The target was the co-chaperone DjlA N-terminal domain-containing protein from unclassified Bacteroidota.

Target sequence: MNLIKLTSTHYFGFLYLAFAHLTDGIYTREEQLTIWKLIKNWTGSEITKGEFAHVMDEVMEWYKHTMDQEDFEEEVFDIARRINEYVWFDKEKRIESLKNLKTIALADNRYIKNEKIWIKKIAQIWEIDLRALKNILTE

Starting minibinder sequence: PPFTPEEEALEEELNRLLAEFFRTEDPAKAEEVLEKLEEVKNPRVFRRALRRARRANNVYFFPIEELAEAIAEFLAEERRRQ

All structures and binding outcomes described here were computed, not measured.

## Mutant 1

The binder edits N58P and F61R together were predicted to weaken binding. In the starting binder, loop residue Asn58 made a backbone hydrogen bond with target Leu6 and also hydrogen-bonded to target Tyr11 and Arg82. Phe61, on the binder's strand, rested against target Met1, Asn2 and Leu3. The mutant could not be placed reliably on the target. Proline lacks a backbone NH and arginine brings charge to a largely nonpolar patch, so either edit may have been responsible. The starting sequence remained the working design.

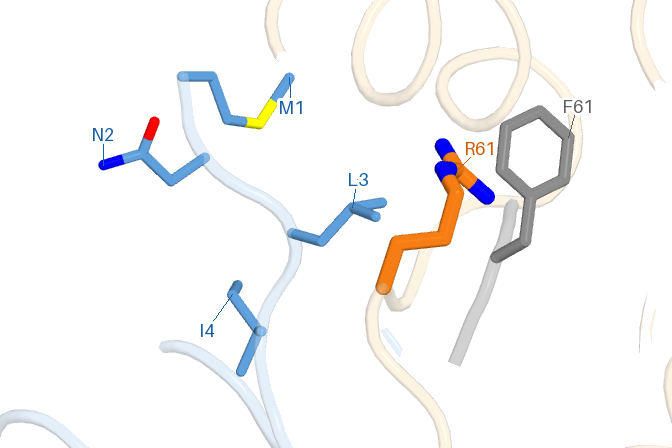
F61R beside target Met1, Asn2, Leu3 and Ile4, with the old side chain in gray, the new one in orange and target residues in blue. In every panel, a dashed line is a polar contact in that particular model; the text follows the consensus of the predictions, so the two can differ.

## Mutant 2

I64R left predicted binding about the same. Ile64, in a binder loop, only grazed target Gln69, and the arginine found no lasting partner, while binder Phe62 lost its contact with target Ile4. Position 64 appeared to contribute little in this setting, and the edit was not kept.

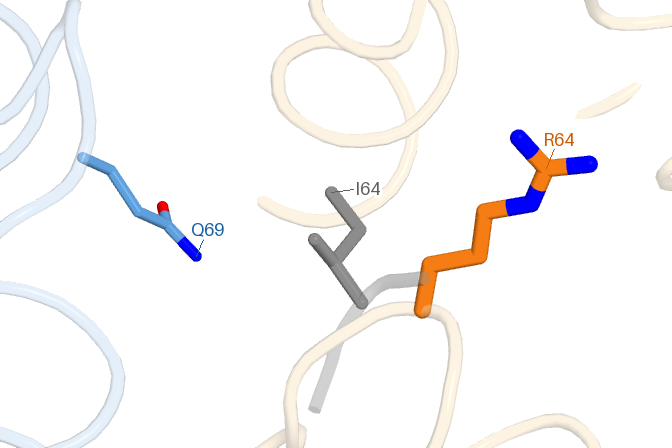
I64R near target Gln69.

## Mutant 3

The R51G mutant ranked lower than the working design. From the binder's third helix, Arg51 had formed salt bridges with target Asp71, Glu74 and Glu75 and lain against Asp78. No dependable binding geometry emerged with glycine, which offers this acidic cluster no countercharge and may also loosen the helix. Arg51 was retained.

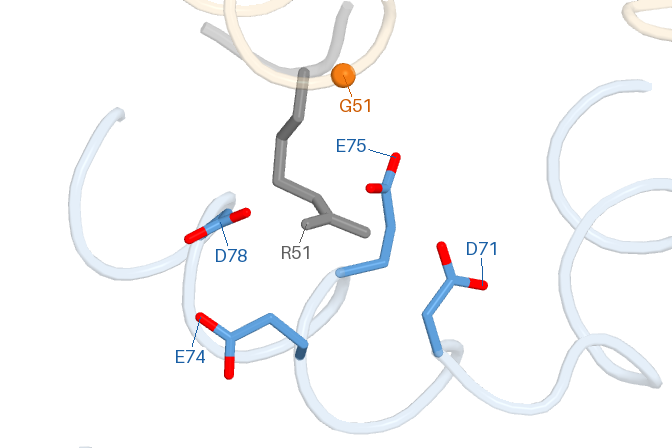
R51G with target Asp71, Glu74, Glu75 and Asp78.

## Mutant 4

F61V made no appreciable difference to predicted binding. On the binder's strand, valine preserved the phenylalanine's contacts with target Met1 and Leu3, though not with Asn2. Binder Val59 now met target Leu3 and binder Phe62 gained a backbone hydrogen bond with target Asn2, but binder Arg47 lost its salt bridge to target Asp71. An aromatic ring thus seemed dispensable at position 61. The working design was unchanged.

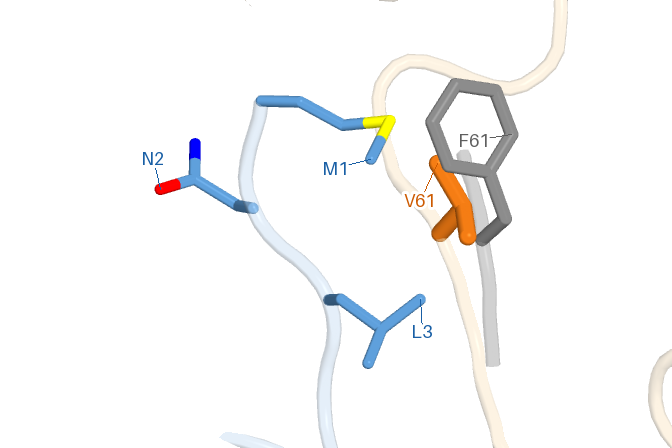
F61V beside target Met1, Asn2 and Leu3.

## Mutant 5

N58D was predicted to strengthen binding. Like the asparagine in this binder loop, aspartate bonded to the backbone of target Leu6 and to target Tyr11. It also settled against Tyr11 and turned the hydrogen bond with target Arg82 into a salt bridge. The two side chains are nearly identical in shape, so the gain probably came from adding a complementary charge without disturbing the loop. This mutant became the working design.

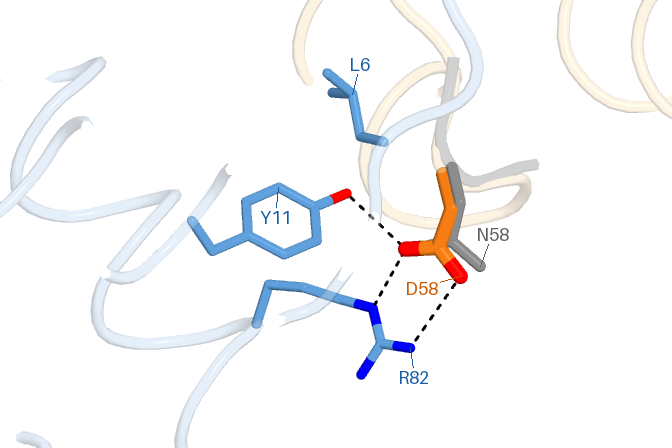
N58D with target Leu6, Tyr11 and Arg82.

## Mutant 6

Combining E25G, R47Q and D58A was predicted to diminish binding sharply. Binder loop residue Glu25 had only brushed target Met1, and Arg47, in the third helix, had hydrogen-bonded to target Gln69. Binder Asp58 had engaged target Leu6, Tyr11 and Arg82. The mutant's position on the target was uncertain. Removal of the Asp58 carboxylate was a plausible cause, although the edits were not separated, and none was kept.

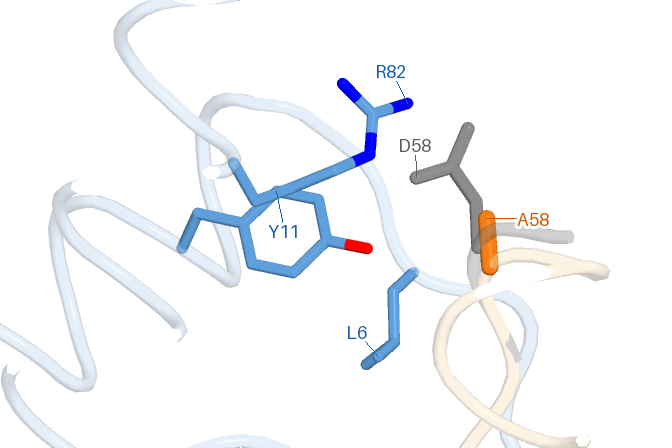
D58A with target Leu6, Tyr11 and Arg82.

## Mutant 7

R44L, R55T and F61P together were predicted to boost binding. In the binder's third helix, Leu44 gave up the arginine's salt bridge to target Glu70 but lay against both Glu70 and Asp71. Binder Arg55 had paired with target Asp78 while sitting close to target Arg81 and Arg82. Threonine only skimmed target Arg82 and Glu85, possibly relieving repulsion between positive charges.

On the binder's strand, Pro61 contacted target Leu6 and Trp62, whereas phenylalanine had faced Asn2 and Leu3. Elsewhere, binder Arg47 gained contacts with target Gln69 and Asp71, binder Arg48 formed a salt bridge with target Glu74, and binder Phe62 parted from target Glu61 and His65. No single edit could be credited, and all three entered the working design.

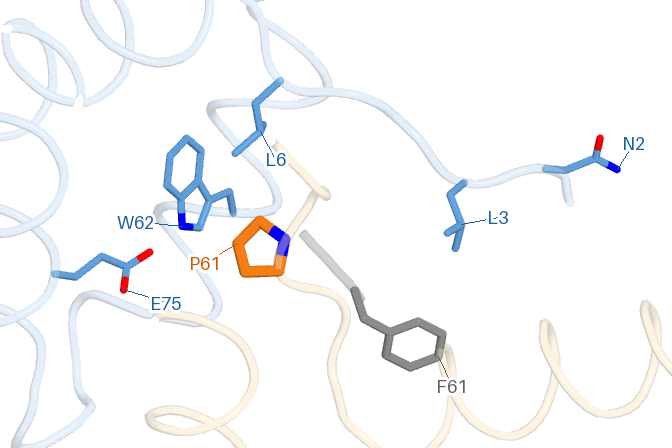
F61P among target Asn2, Leu3, Leu6, Trp62 and Glu75.

## Mutant 8

R51H was predicted to destabilize the complex severely. The binder arginine's salt bridges with target Asp71, Glu74 and Glu75 gave way to a hydrogen bond from histidine to target Asp78. Along the same binder helix, Leu44 lost target Glu70 and Asp71, and Arg47 lost target Gln69. Histidine is shorter and mostly neutral, so this result, like R51G, suggested that the acidic patch needed a long, positive side chain. The edit was discarded.

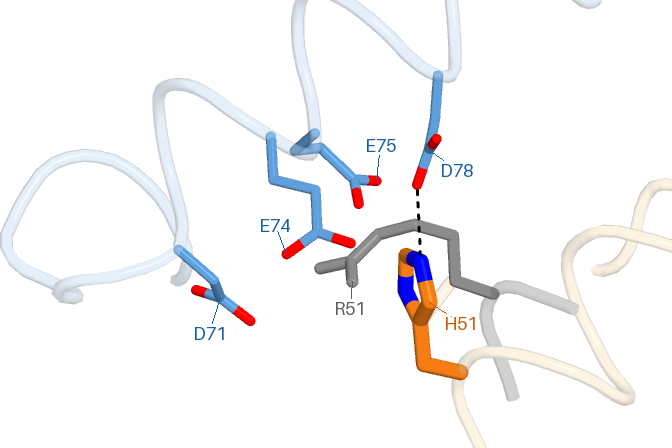
R51H with target Asp71, Glu74, Glu75 and Asp78.

## Mutant 9

With F22A, the binder was predicted to bind worse. Phe22, in its first helix, had covered target Leu3, which alanine scarcely reached. Binder Arg48 and Arg51 also lost their salt bridges to target Glu74. Reduced hydrophobic bulk may have altered how the binder sat, and new contacts with target Met1 and Asp78 evidently did not compensate. Phe22 stayed.

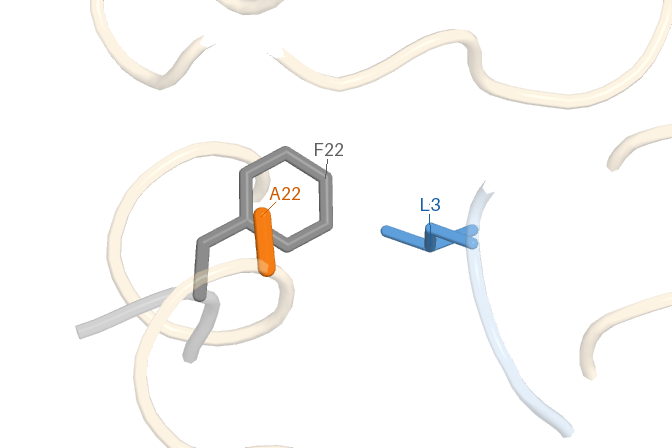
F22A beside target Leu3.

## Mutant 10

The P61R mutant ranked lower than the working design. Arginine on the binder's strand contacted target Met1 and Leu3 in place of the proline's partners, Leu6 and Trp62. The binder's third helix also lost contacts with target Asp71 and Glu74. A charged residue probably suited these nonpolar surroundings poorly, consistent with mutant 1, and Pro61 was retained.

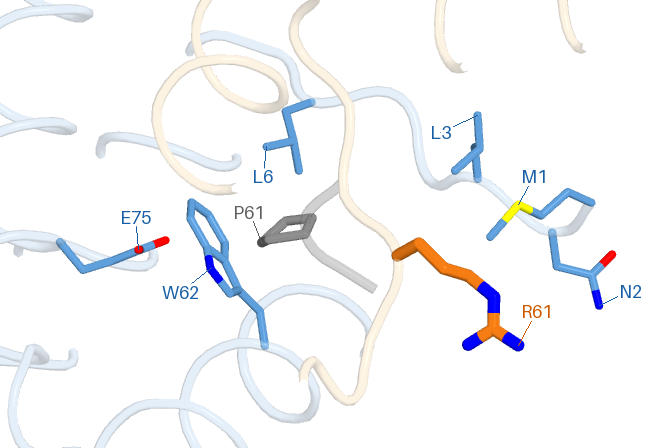
P61R among target Met1, Asn2, Leu3, Leu6, Trp62 and Glu75.

## Mutant 11

R54M was predicted to stabilize the complex. Arg54, in the binder's third helix, had touched target Leu6 and formed salt bridges with target Glu75 and Asp78. Methionine instead leaned on target Trp62. Binder Phe62 gained a backbone hydrogen bond with target Asn2 and binder Thr55 closed on target Arg82, although other polar contacts disappeared, including the salt bridge from binder Arg51 to target Glu75. A flexible nonpolar side chain against tryptophan may have been worth more than ion pairs, which carry a cost in shedding water. The edit was carried forward.

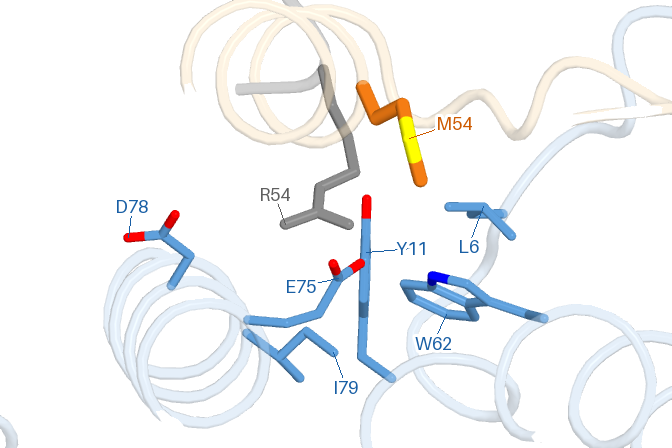
R54M among target Leu6, Tyr11, Trp62, Glu75, Asp78 and Ile79.

## Mutant 12

The mutant carrying I64R and A70S was predicted to bind better. In the binder loop, Arg64 maintained the isoleucine's contact with target His65 and added a salt bridge to target Glu75. Ser70, in the binder's fourth helix, touched target Met1 as alanine had. I64R had been neutral in mutant 2, when binder Arg51 and Arg54 already paired with target Glu75, so R54M may have freed that partner. A contribution from A70S could not be excluded, and both edits joined the working design.

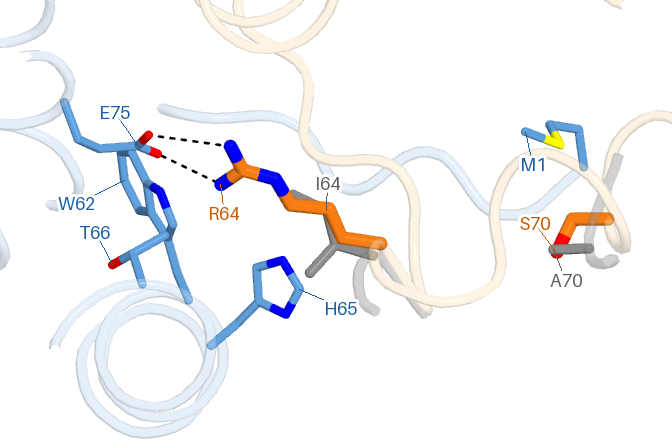
I64R and A70S with target Met1, Trp62, His65, Thr66 and Glu75.

## Mutant 13

D58E was predicted to weaken binding greatly. Glutamate in the binder loop preserved the backbone bond with target Leu6 and the salt bridge with target Arg82, but lost the hydrogen bond to Tyr11 and the close fit against Leu6. Binder Met54 also separated from target Trp62. Since the charge was unchanged, the extra methylene group probably spoiled a tight geometry. Asp58 was retained.

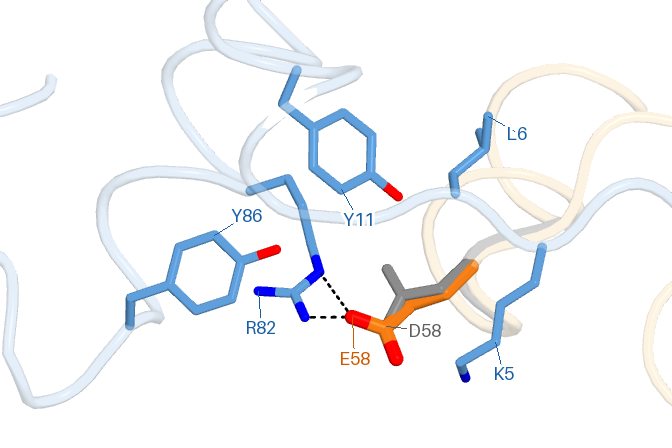
D58E among target Lys5, Leu6, Tyr11, Arg82 and Tyr86.

## Mutant 14

With D58P, Y60W and R64P, the design ranked far lower. Binder Asp58 had held target Leu6, Tyr11 and Arg82, and binder Arg64 had engaged target His65 and Glu75. Between them, strand residue Tyr60 had bonded to the backbone of target Ile4 and nestled among Ile4, Leu6 and Trp62. No trustworthy model of the new complex was obtained. Lost charges, proline-constrained loops and a bulkier ring could each have contributed, and all three edits were dropped.

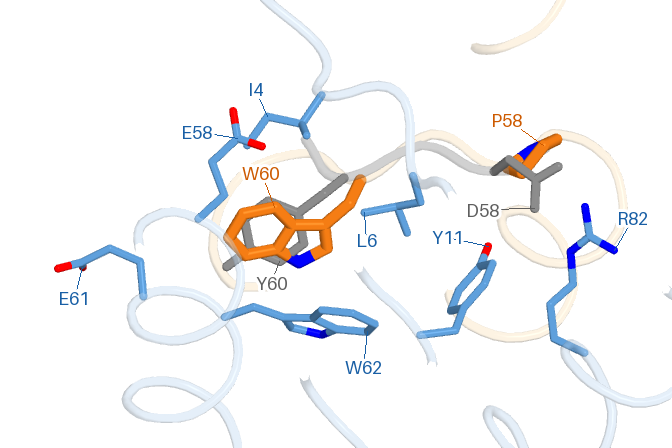
Y60W and D58P with target residues including Ile4, Leu6, Tyr11, Trp62 and Arg82.

## Mutant 15

L44N was predicted to diminish binding. Leucine in the binder's third helix had rested on target loop residues Glu70 and Asp71, whereas asparagine made only glancing contact with Glu70. Binder Phe62 also lost target Ile4, although binder Arg64 gained a hydrogen bond to target Thr66. The earlier arginine had also lain against this loop, suggesting that side-chain bulk mattered here. Leu44 stayed.

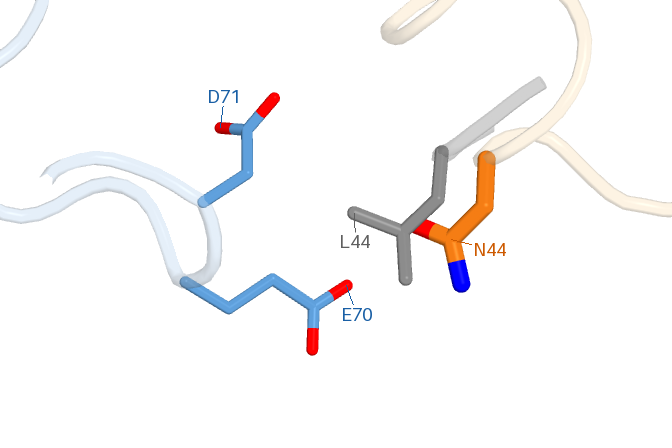
L44N beside target Glu70 and Asp71.

## Mutant 16

F22L left the ranking essentially unchanged. Leucine in the binder's first helix made only marginal contact with target Leu3, against which phenylalanine had fitted closely. Binder Glu25 reached Leu3 and binder Glu65 hydrogen-bonded to target His65, while binder Met54 lost target Trp62. Alanine had loosened the same Leu3 contact yet ranked lower, so that contact alone did not explain the difference; leucine's greater bulk may have sufficed. The edit was not adopted.

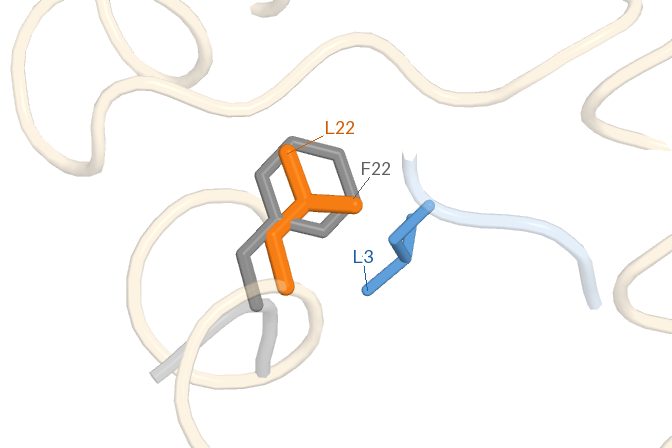
F22L beside target Leu3.

## Mutant 17

R51K and D58M together were predicted to destabilize the complex severely. Binder Arg51 had formed salt bridges with target Asp71 and Asp78, and binder Asp58 had bonded to target Leu6, Tyr11 and Arg82. The mutant's contacts could not be assigned with confidence. Lysine keeps the charge but lacks arginine's broad hydrogen-bonding group, and methionine cannot form a salt bridge, so either edit might have mattered. Neither was kept.

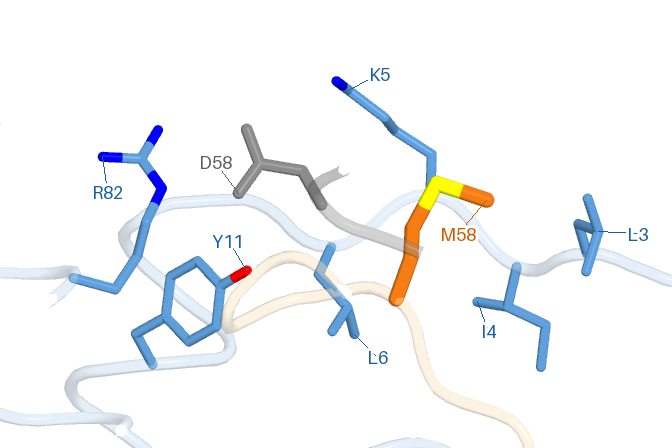
D58M, laid onto the earlier design's pose, with target Leu3, Ile4, Lys5, Leu6, Tyr11 and Arg82.

## Mutant 18

The Y60F mutant was predicted to bind worse. Like tyrosine, phenylalanine on the binder's strand bonded to the backbone of target Ile4 and fitted against target Ile4, Leu6 and Trp62. The contacts therefore did not explain the cost of removing the hydroxyl group. Tyr60 was retained.

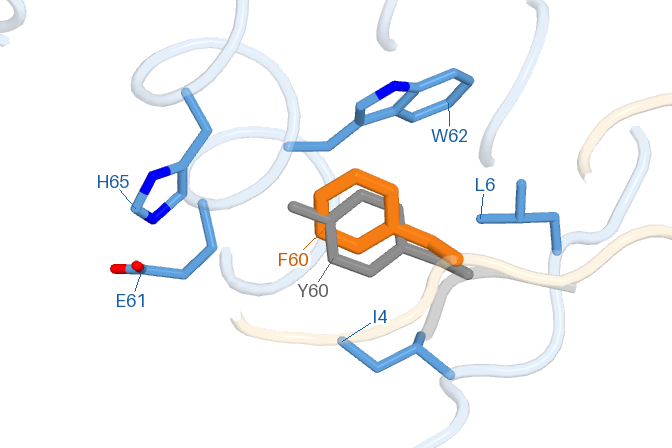
Y60F among target Ile4, Leu6, Glu61, Trp62 and His65.

## Final design

The best design overall was mutant 12, which carried R44L, R54M, R55T, N58D, F61P, I64R and A70S. It ranked far higher than the starting design, and its interface was predicted with confidence.

Final sequence: PPFTPEEEALEEELNRLLAEFFRTEDPAKAEEVLEKLEEVKNPLVFRRALRRAMTANDVYPFPREELAESIAEFLAEERRRQ

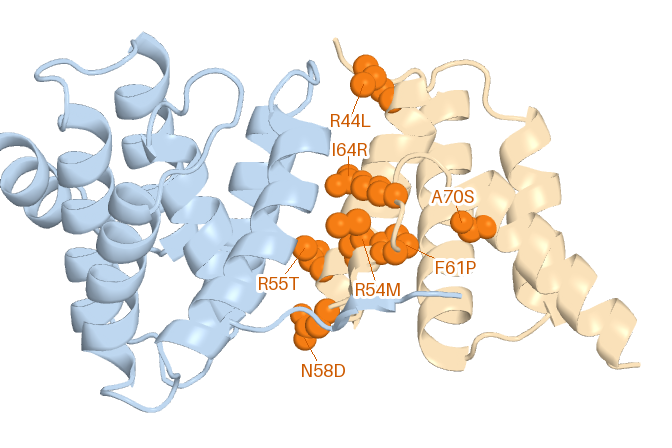
The whole final complex, with the target in pale blue, the binder in pale orange and side chains that differ from the start as orange spheres.

## What the predictions favored

The predictions favored a binder whose strand and flanking loops paired with the target's N-terminal backbone, with binder positions 58, 60 and 62 bonding to target Leu6, Ile4 and Asn2, respectively. Aspartate did best at 58, where its length and charge suited target Tyr11 and Arg82, and tyrosine was preferred at 60. The other main anchor was binder Arg51, set into the target's acidic patch from Asp71 to Asp78.

Around these anchors, the predictions favored nonpolar binder side chains: methionine at 54 against target Trp62, leucine at 44 against target Glu70 and Asp71, phenylalanine or leucine at 22 near target Leu3, and an uncharged residue at 61. Binder Thr55, Pro61, Arg64 and Ser70 entered only in combinations, so their individual value was less certain.

The changes to avoid, by these predictions, were shortening and neutralizing binder Arg51, lengthening Asp58 or removing its charge, and deleting the Tyr60 hydroxyl, along with arginine at 61, alanine at 22 and asparagine at 44.